Q: The target is the ribosome-binding ATPase YchF from Salmonella enterica: MRTFFTAGSDEDRAWTFHAGYKAPQAAGVIHTDFEKGFIKAEVYNCEDLFLYKTEQKVKEAGKLRMEGKEYVVQDGDIMHFRFNV

The starting nanobody, numbered sequentially like the target, is: DVQLVESGGGLVQPGGSLRLSCAYSGSSIRLAIADWYRQAPGKERELVAGIRIRLDTGADSTNYADSVKGRFTISRDSAKNTVYLQMNSLKPEDTAVYYCNADLFRGPTLYNYWGQGTQVTVSS

Backbone model:
Amino acid sequence: MRTFFTAGSDEDRAWTFHAGYKAPQAAGVIHTDFEKGFIKAEVYNCEDLFLYKTEQKVKEAGKLRMEGKEYVVQDGDIMHFRFNV
Amino acid sequence: DVQLVESGGGLVQPGGSLRLSCAYSGSSIRLAIADWYRQAPGKERELVAGIRIRLDTGADSTNYADSVKGRFTISRDSAKNTVYLQMNSLKPEDTAVYYCNADLFRGPTLYNYWGQGTQVTVSS
Repeated sequence: MRTFFTAGSDEDRAWTFHAGYKAPQAAGVIHTDFEKGFIKAEVYNCEDLFLYKTEQKVKEAGKLRMEGKEYVVQDGDIMHFRFNV
Repeated sequence: DVQLVESGGGLVQPGGSLRLSCAYSGSSIRLAIADWYRQAPGKERELVAGIRIRLDTGADSTNYADSVKGRFTISRDSAKNTVYLQMNSLKPEDTAVYYCNADLFRGPTLYNYWGQGTQVTVSS
């Protein structure tokens, strides 16, 4: 079992997933409807957050990535999902 | 910016009731998921109740920890941007800090937020 995070406030929310999940499957862990509606996600990893200290600095360092439906989620990923809503 | 603010905690006798509120505020936001967690001293934070909103219908789906089923009810009032936890038949083991966690859309993007918590104490 692996962990990804969603973020928005000072503390992140952890979600447990199986290794090999792609980004839409990870969105489905949050809400069963979200897998179908997935468009893309902004992704960075806890390792880069530890190194650069803030999401803004991670982005400035070029480590915040836009990932699509084929992205295999990694342990420690922090994800901002975008949906067709 | 987005804020979650819990309220309604306090001291109550065993068998009593409390209603917790989680008010969410921000520009162009829409609730997708709200969860209540609690953390007792020396314990890990645990999920108590959750509400999920169907994207297509707006209908609510709810879930509860076994320890609170039949006693606690999660609900919401979208006009007031507030999620509630009605806690009935309170027991000393319900004593904890209660936290609201919400997934909110800001436009097409989903973000997650924690509130700061509200203390509930159930004691004789």

A: All structures and effects on binding here are computed predictions, not measurements.

Q: How does the nanobody's D35W, I53F variant stack up against the starting baseline?

A: Far behind it, by prediction. Binder Asp35 in CDR1 forms a salt bridge with target Arg13, and Ile53 in CDR2 makes a backbone hydrogen bond to target His31. The variant has no reliable pose, perhaps partly because tryptophan cannot pair with arginine as an acid does.

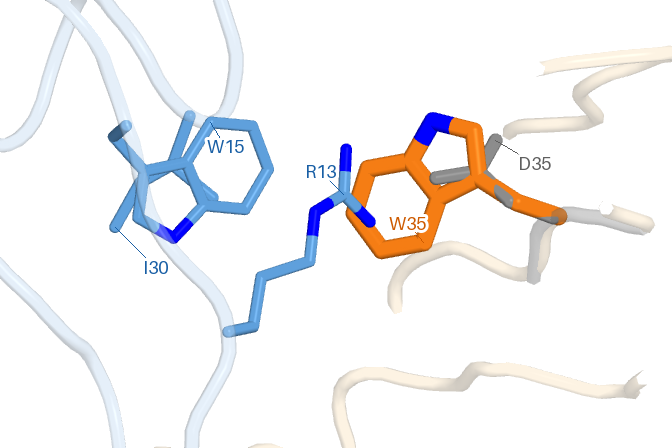
D35W overlaid on the baseline pose, with the old side chain gray, the new one orange, and target Arg13, Trp15 and Ile30 blue. Dashes in these pictures mark polar contacts in a single prediction; only those that persist from model to model count as bonds in the text.

Q: Does combining D35Y, R52T and L110K sacrifice binding strength?

A: Yes, predicted strength falls sharply, and the binder's placement becomes uncertain. Replacing binder Arg52 removes a positive charge near target Arg13, but Asp35's salt bridge goes too. In CDR3, a charged lysine replaces Leu110, which rests against target Phe34 and Phe83, probably an unwelcoming place for a charge.

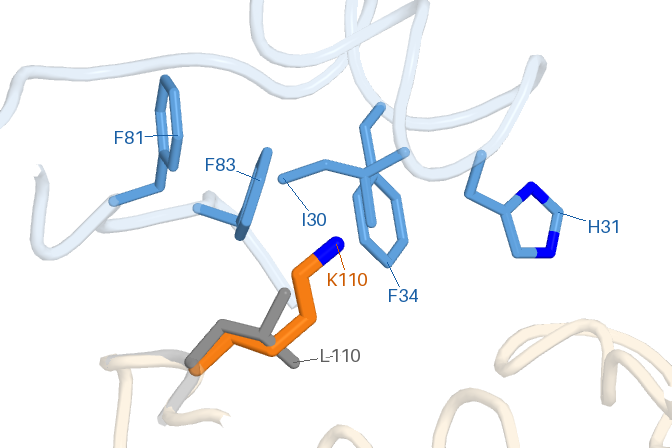
L110K overlaid on the baseline pose, near target Phe34, Phe81 and Phe83.

Q: How would I53V with P108R change the binder's engagement with the target?

A: It greatly weakens modelled engagement. Binder Ile53 and Pro108 bond through their backbones to target His31 and Phe83, respectively. The replacements could in principle do likewise, but no dependable pose emerges, so the contacts leave this loss unexplained.

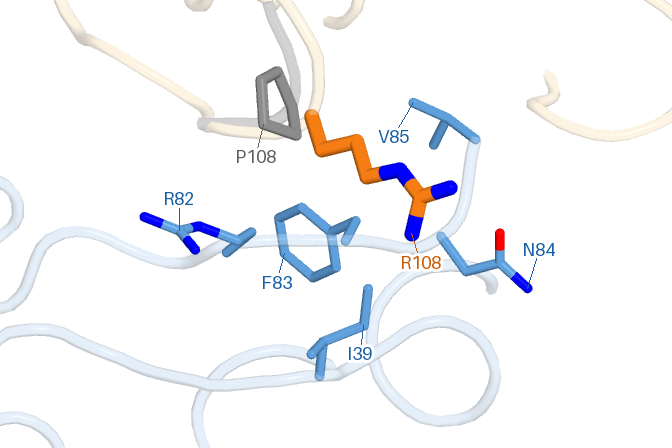
P108R beside target Arg82, Phe83, Asn84 and Val85.

Q: Where does the next step, L110P, Y111K and Y113S, stand against the baseline?

A: Far behind in predicted binding, with no settled pose. Binder Leu110 pairs its backbone with target Phe81, while Tyr111 and Tyr113 lie against the target's Gly8 loop. Proline lacks a backbone NH and both aromatic rings disappear, so pairing and packing may suffer together.

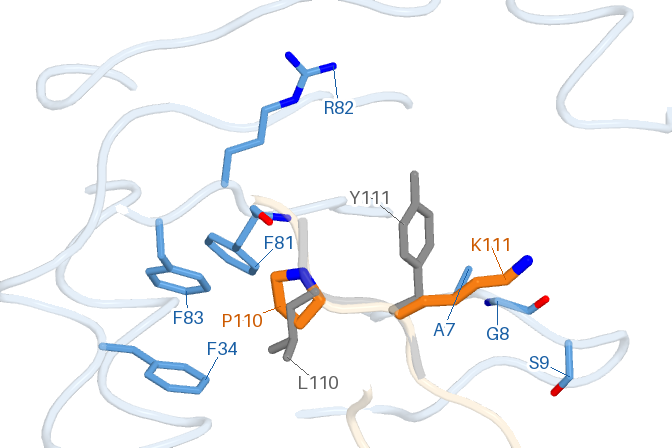
L110P and Y111K overlaid on the baseline pose, near target Gly8, Phe34 and Phe81.

Q: Do I53S, R54G and L110W cost binding strength?

A: Yes, the expected cost is large. Binder Arg54 gives up its salt bridge to target Asp33, and tryptophan may be too bulky for Leu110's place. Without a trustworthy pose, neither explanation can be separated from the effect of I53S.

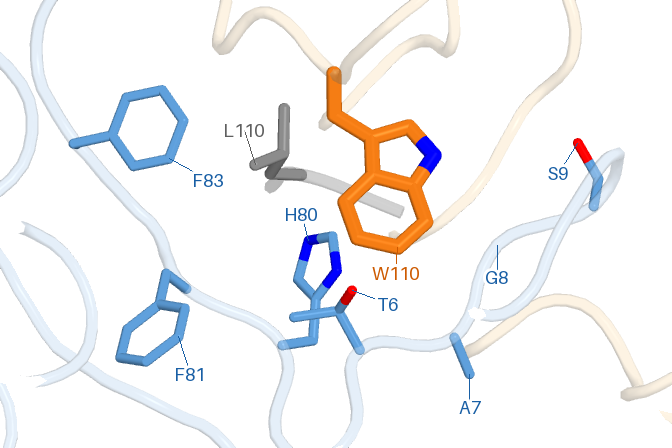
L110W near target Thr6, His80, Phe81 and Phe83.

Q: What would R54N with P108D do to engagement?

A: It weakens predicted engagement. The bridge to target Asp33 is again removed, and an acid replaces binder Pro108 beside target Phe83. The variant cannot be placed reliably, so its new contacts are unknown.

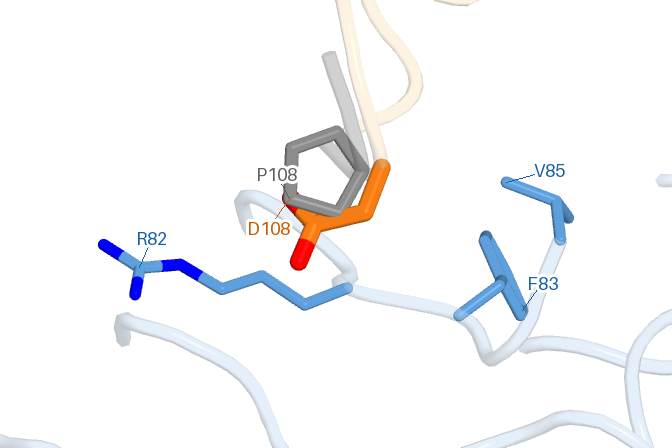
P108D beside target Arg82, Phe83 and Val85.

Q: How does the R54N, D103Q, P108R variant compare with the baseline?

A: It is predicted to be far ahead, and becomes the new baseline. Binder Asp103 in CDR3 only grazes the target, whereas Gln103 hydrogen-bonds to target Thr6 and lies against Trp15. Binder Arg108 keeps the backbone bond to target Phe83 and adds packing against Arg82 and Val85. Binder Asn54 loses the bridge to target Asp33, but binder Asp56 also no longer crowds that like charge.

The longer, neutral glutamine plausibly reaches its partners better. Still, no mutation is isolated, and the other two also appear in losing combinations.

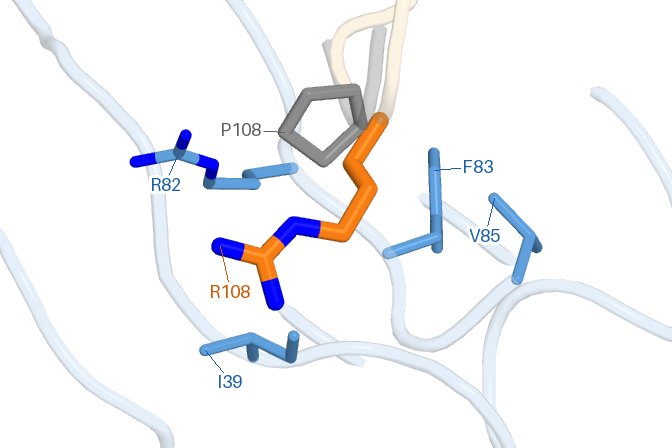
P108R with target Ile39, Arg82, Phe83 and Val85.

Q: From there, does adding D35W, I53Y and N54Y sacrifice strength?

A: Yes, a great deal of computed strength, and no clear pose remains. Binder Asn54 has little contact to lose, but Asp35's bridge to target Arg13 is removed again. Two added rings in CDR2 may also be hard to accommodate.

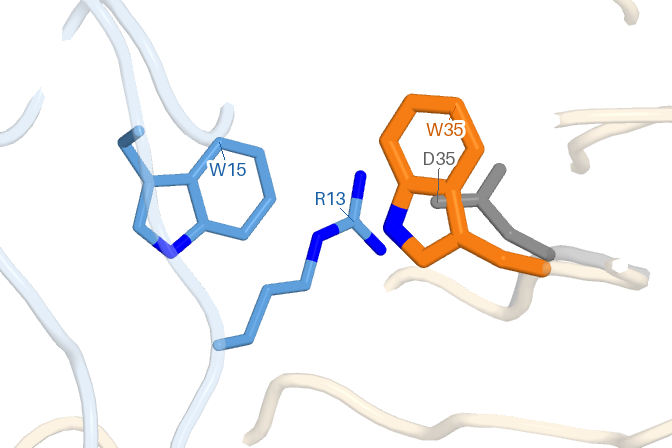
D35W overlaid on the baseline pose, beside target Arg13 and Trp15.

Q: How would Q103L and Y111S alter engagement?

A: They weaken it greatly in the prediction. Binder Leu103 still meets target Trp15 but cannot hydrogen-bond to Thr6. Binder Tyr111 covers target Gly8 and His80, whereas serine merely brushes Ala7, and neighbouring CDR3 residues lose packing too.

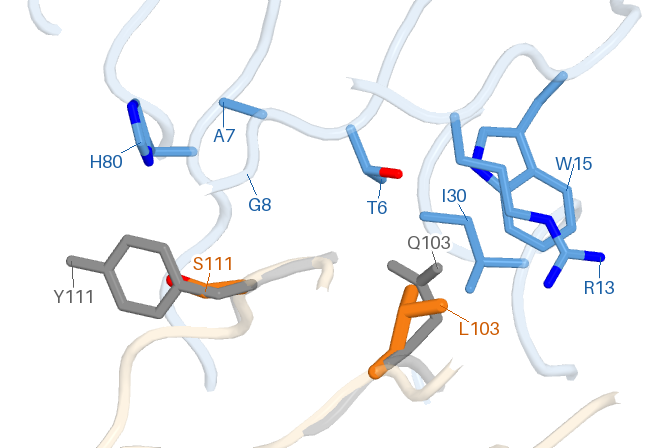
Q103L and Y111S with target Thr6, Gly8, Trp15 and His80.

Q: How does I33A with L110Y measure up?

A: Its modelled binding is far behind the baseline. Binder Ile33 in CDR1 sits against target Ile30 and His31, contact that alanine mostly surrenders. Tyr110 touches more target residues than leucine but loses the backbone bond to Phe81. Binder Gln103 and Phe105 also lose their holds on target Thr6 and Phe34, suggesting that the larger ring displaces its neighbours.

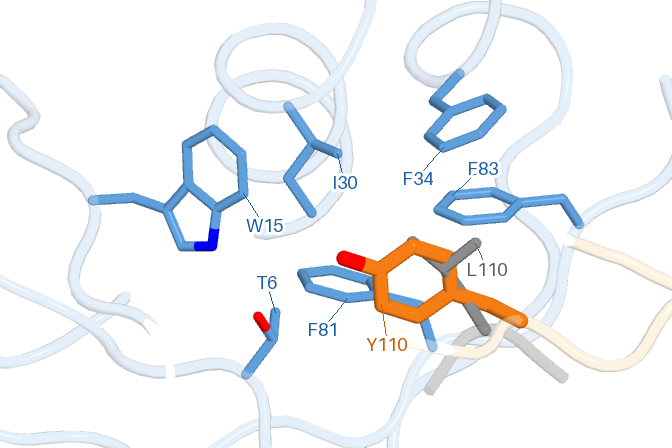
L110Y among target Thr6, Ile30, Phe34, Phe81 and Phe83.

Q: Is strength sacrificed with I53R and L110F?

A: Yes, heavily, according to the prediction. Binder Leu110 nestles among target Ile30, Phe34 and Phe83, and a rigid ring may fit poorly despite being hydrophobic. With the pose unresolved, arginine near target His31 could equally be responsible.

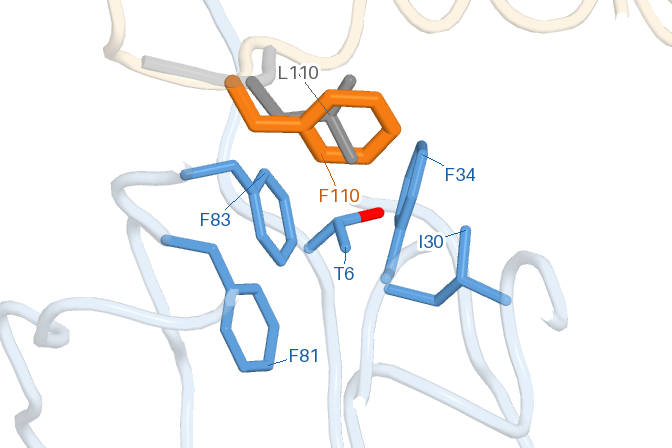
L110F among target Ile30, Phe34, Phe81 and Phe83.

Q: How would I53V and N54L affect engagement?

A: They leave predicted engagement about unchanged, so the baseline stays. Binder Val53 keeps the backbone bond to target His31, and Leu54, like asparagine, only skims His31 and Asp33.

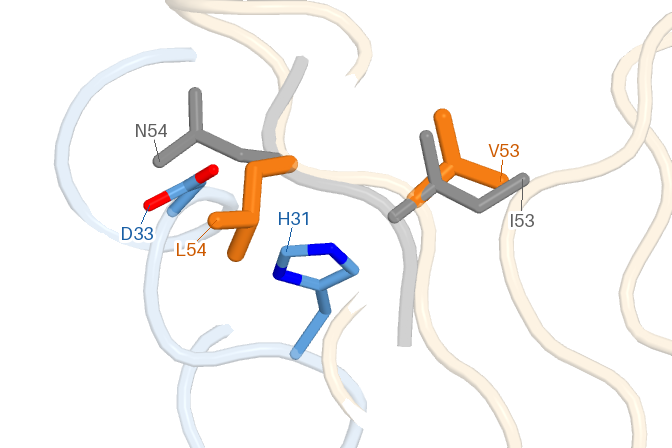
I53V and N54L beside target His31 and Asp33.

Q: Where do N54R, G107L and N112D put the binder?

A: Behind the baseline in computed binding. Binder Arg54 does not recover its salt bridge, and Leu107 finds no lasting contact. Asp112 keeps its backbone bonds to target Ala7, Gly8 and Ser9 and gains a bond to Thr6, while binder Gln103 loses its own. The bond to target Glu11's backbone also goes, perhaps because aspartate lacks asparagine's amide donor.

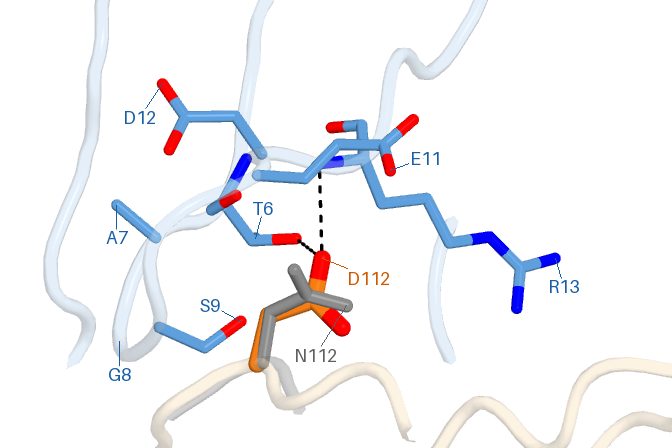
N112D with target Thr6, Ala7, Gly8, Ser9, Glu11 and Arg13.

Q: Does R52K with N54K sacrifice binding strength?

A: No, predicted strength improves, and this becomes the baseline. Binder Arg52 leans on target His31 but sits close to the positive Arg13, while Lys52 gives up both. Lys54, like asparagine, hardly reaches the target. Reduced repulsion may explain the gain, though the two mutations are not separated.

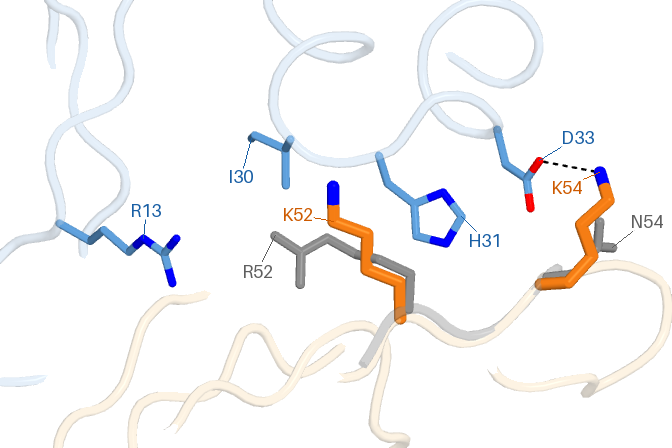
R52K and N54K with target Arg13, Ile30, His31 and Asp33.

Q: What do N101S, F105Y and L110V do to engagement?

A: They are expected to weaken it severely, leaving no convincing pose. Binder Asn101 hydrogen-bonds to target Arg13, while Phe105 and Leu110 share target Phe34 and Phe83. Serine and valine may be too short, and tyrosine brings a hydroxyl to a nonpolar patch.

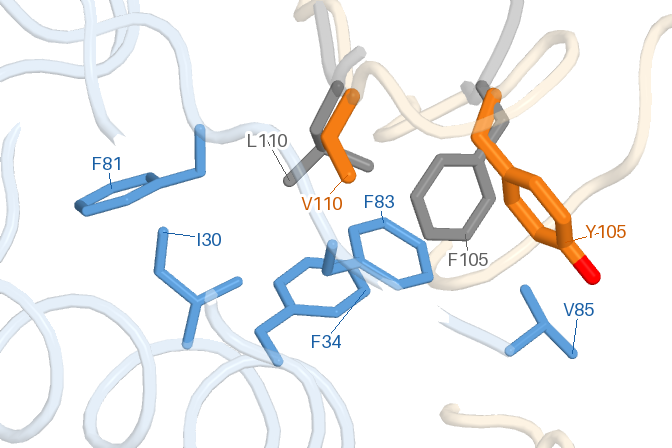
L110V and F105Y with target Ile30, Phe34, Phe83 and Val85.

Q: How does the T109S, Y111F, Y113I variant stack up?

A: Far behind the baseline, as modelled. Binder Ser109 loosens contact with target His80, Phe111 keeps His80 but loses Gly8, and Ile113 lets go of Gly8 and Ser9. Binder Asn112 also loses backbone bonds to that loop, suggesting that the flanking tyrosines help hold it in place.

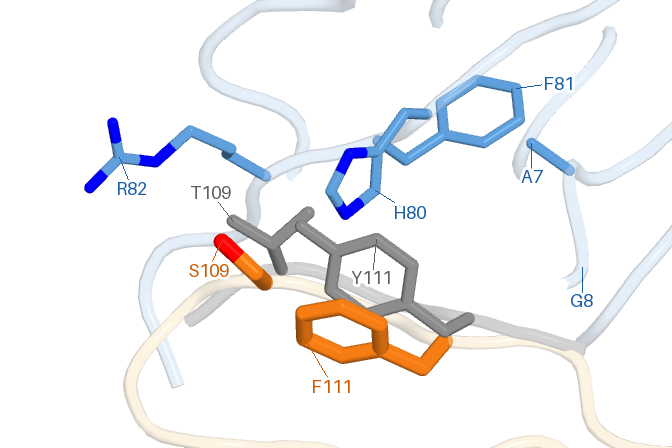
T109S and Y111F with target Gly8, His80, Phe81 and Arg82.

Q: Do I53T and Y111S give up binding strength?

A: Yes, the predicted loss is large. Binder Thr53 retains the backbone bond to target His31, but Ser111 again abandons target Gly8 and His80. Binder Asn112 and Trp114 lose backbone bonds to the same loop, making Y111S the likelier cause.

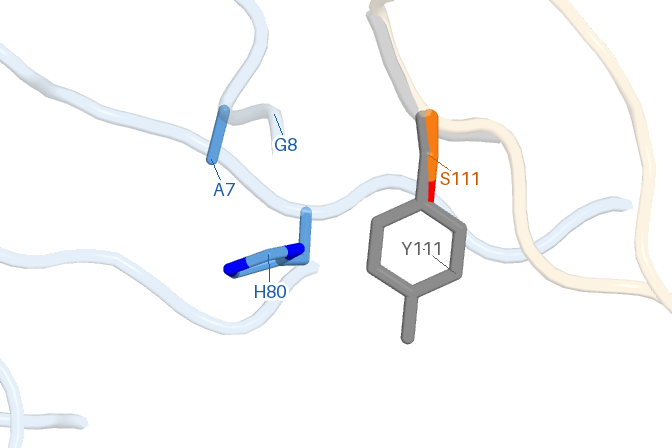
Y111S beside target Ala7, Gly8 and His80.

Q: Which design comes out best overall?

A: The one carrying R52K, R54K, D103Q and P108R relative to the start. It is predicted to bind far better, with a confidently modelled interface: DVQLVESGGGLVQPGGSLRLSCAYSGSSIRLAIADWYRQAPGKERELVAGIKIKLDTGADSTNYADSVKGRFTISRDSAKNTVYLQMNSLKPEDTAVYYCNAQLFRGRTLYNYWGQGTQVTVSS

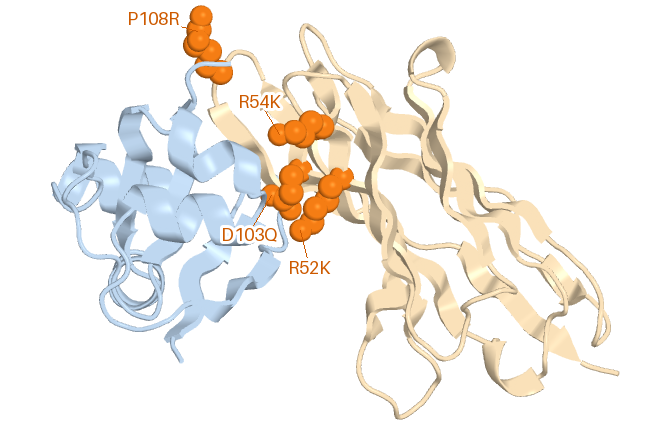
The final complex, with the target pale blue, the binder pale orange and side chains that differ from the start as orange spheres.

Q: What does this target want from a binder?

A: The predictions favor a CDR3 that pairs backbone to backbone with the target, joining binder Arg108 to Phe83, Leu110 to Phe81, and Asn112 to Ala7 through Ser9. Binder Leu110 and Phe105 supply hydrophobic cover for target Phe34 and Phe83, with binder Ile33 against target Ile30. Tyrosines at binder positions 111 and 113 flank the target's Gly8 loop, and neutral amides suit binder positions 103 and 112.

They also favor complementary charge and hydrogen bonding: binder Asp35, Tyr37 and Asn101 around target Arg13, and binder Arg45 opposite target Glu11. Binder position 54 looks more tolerant.

The predictions discourage aromatic replacements for Asp35, shrinking Tyr111, replacing Leu110 and, more tentatively, placing positive charge close to target Arg13. Because every step combines mutations, each preference is an inference.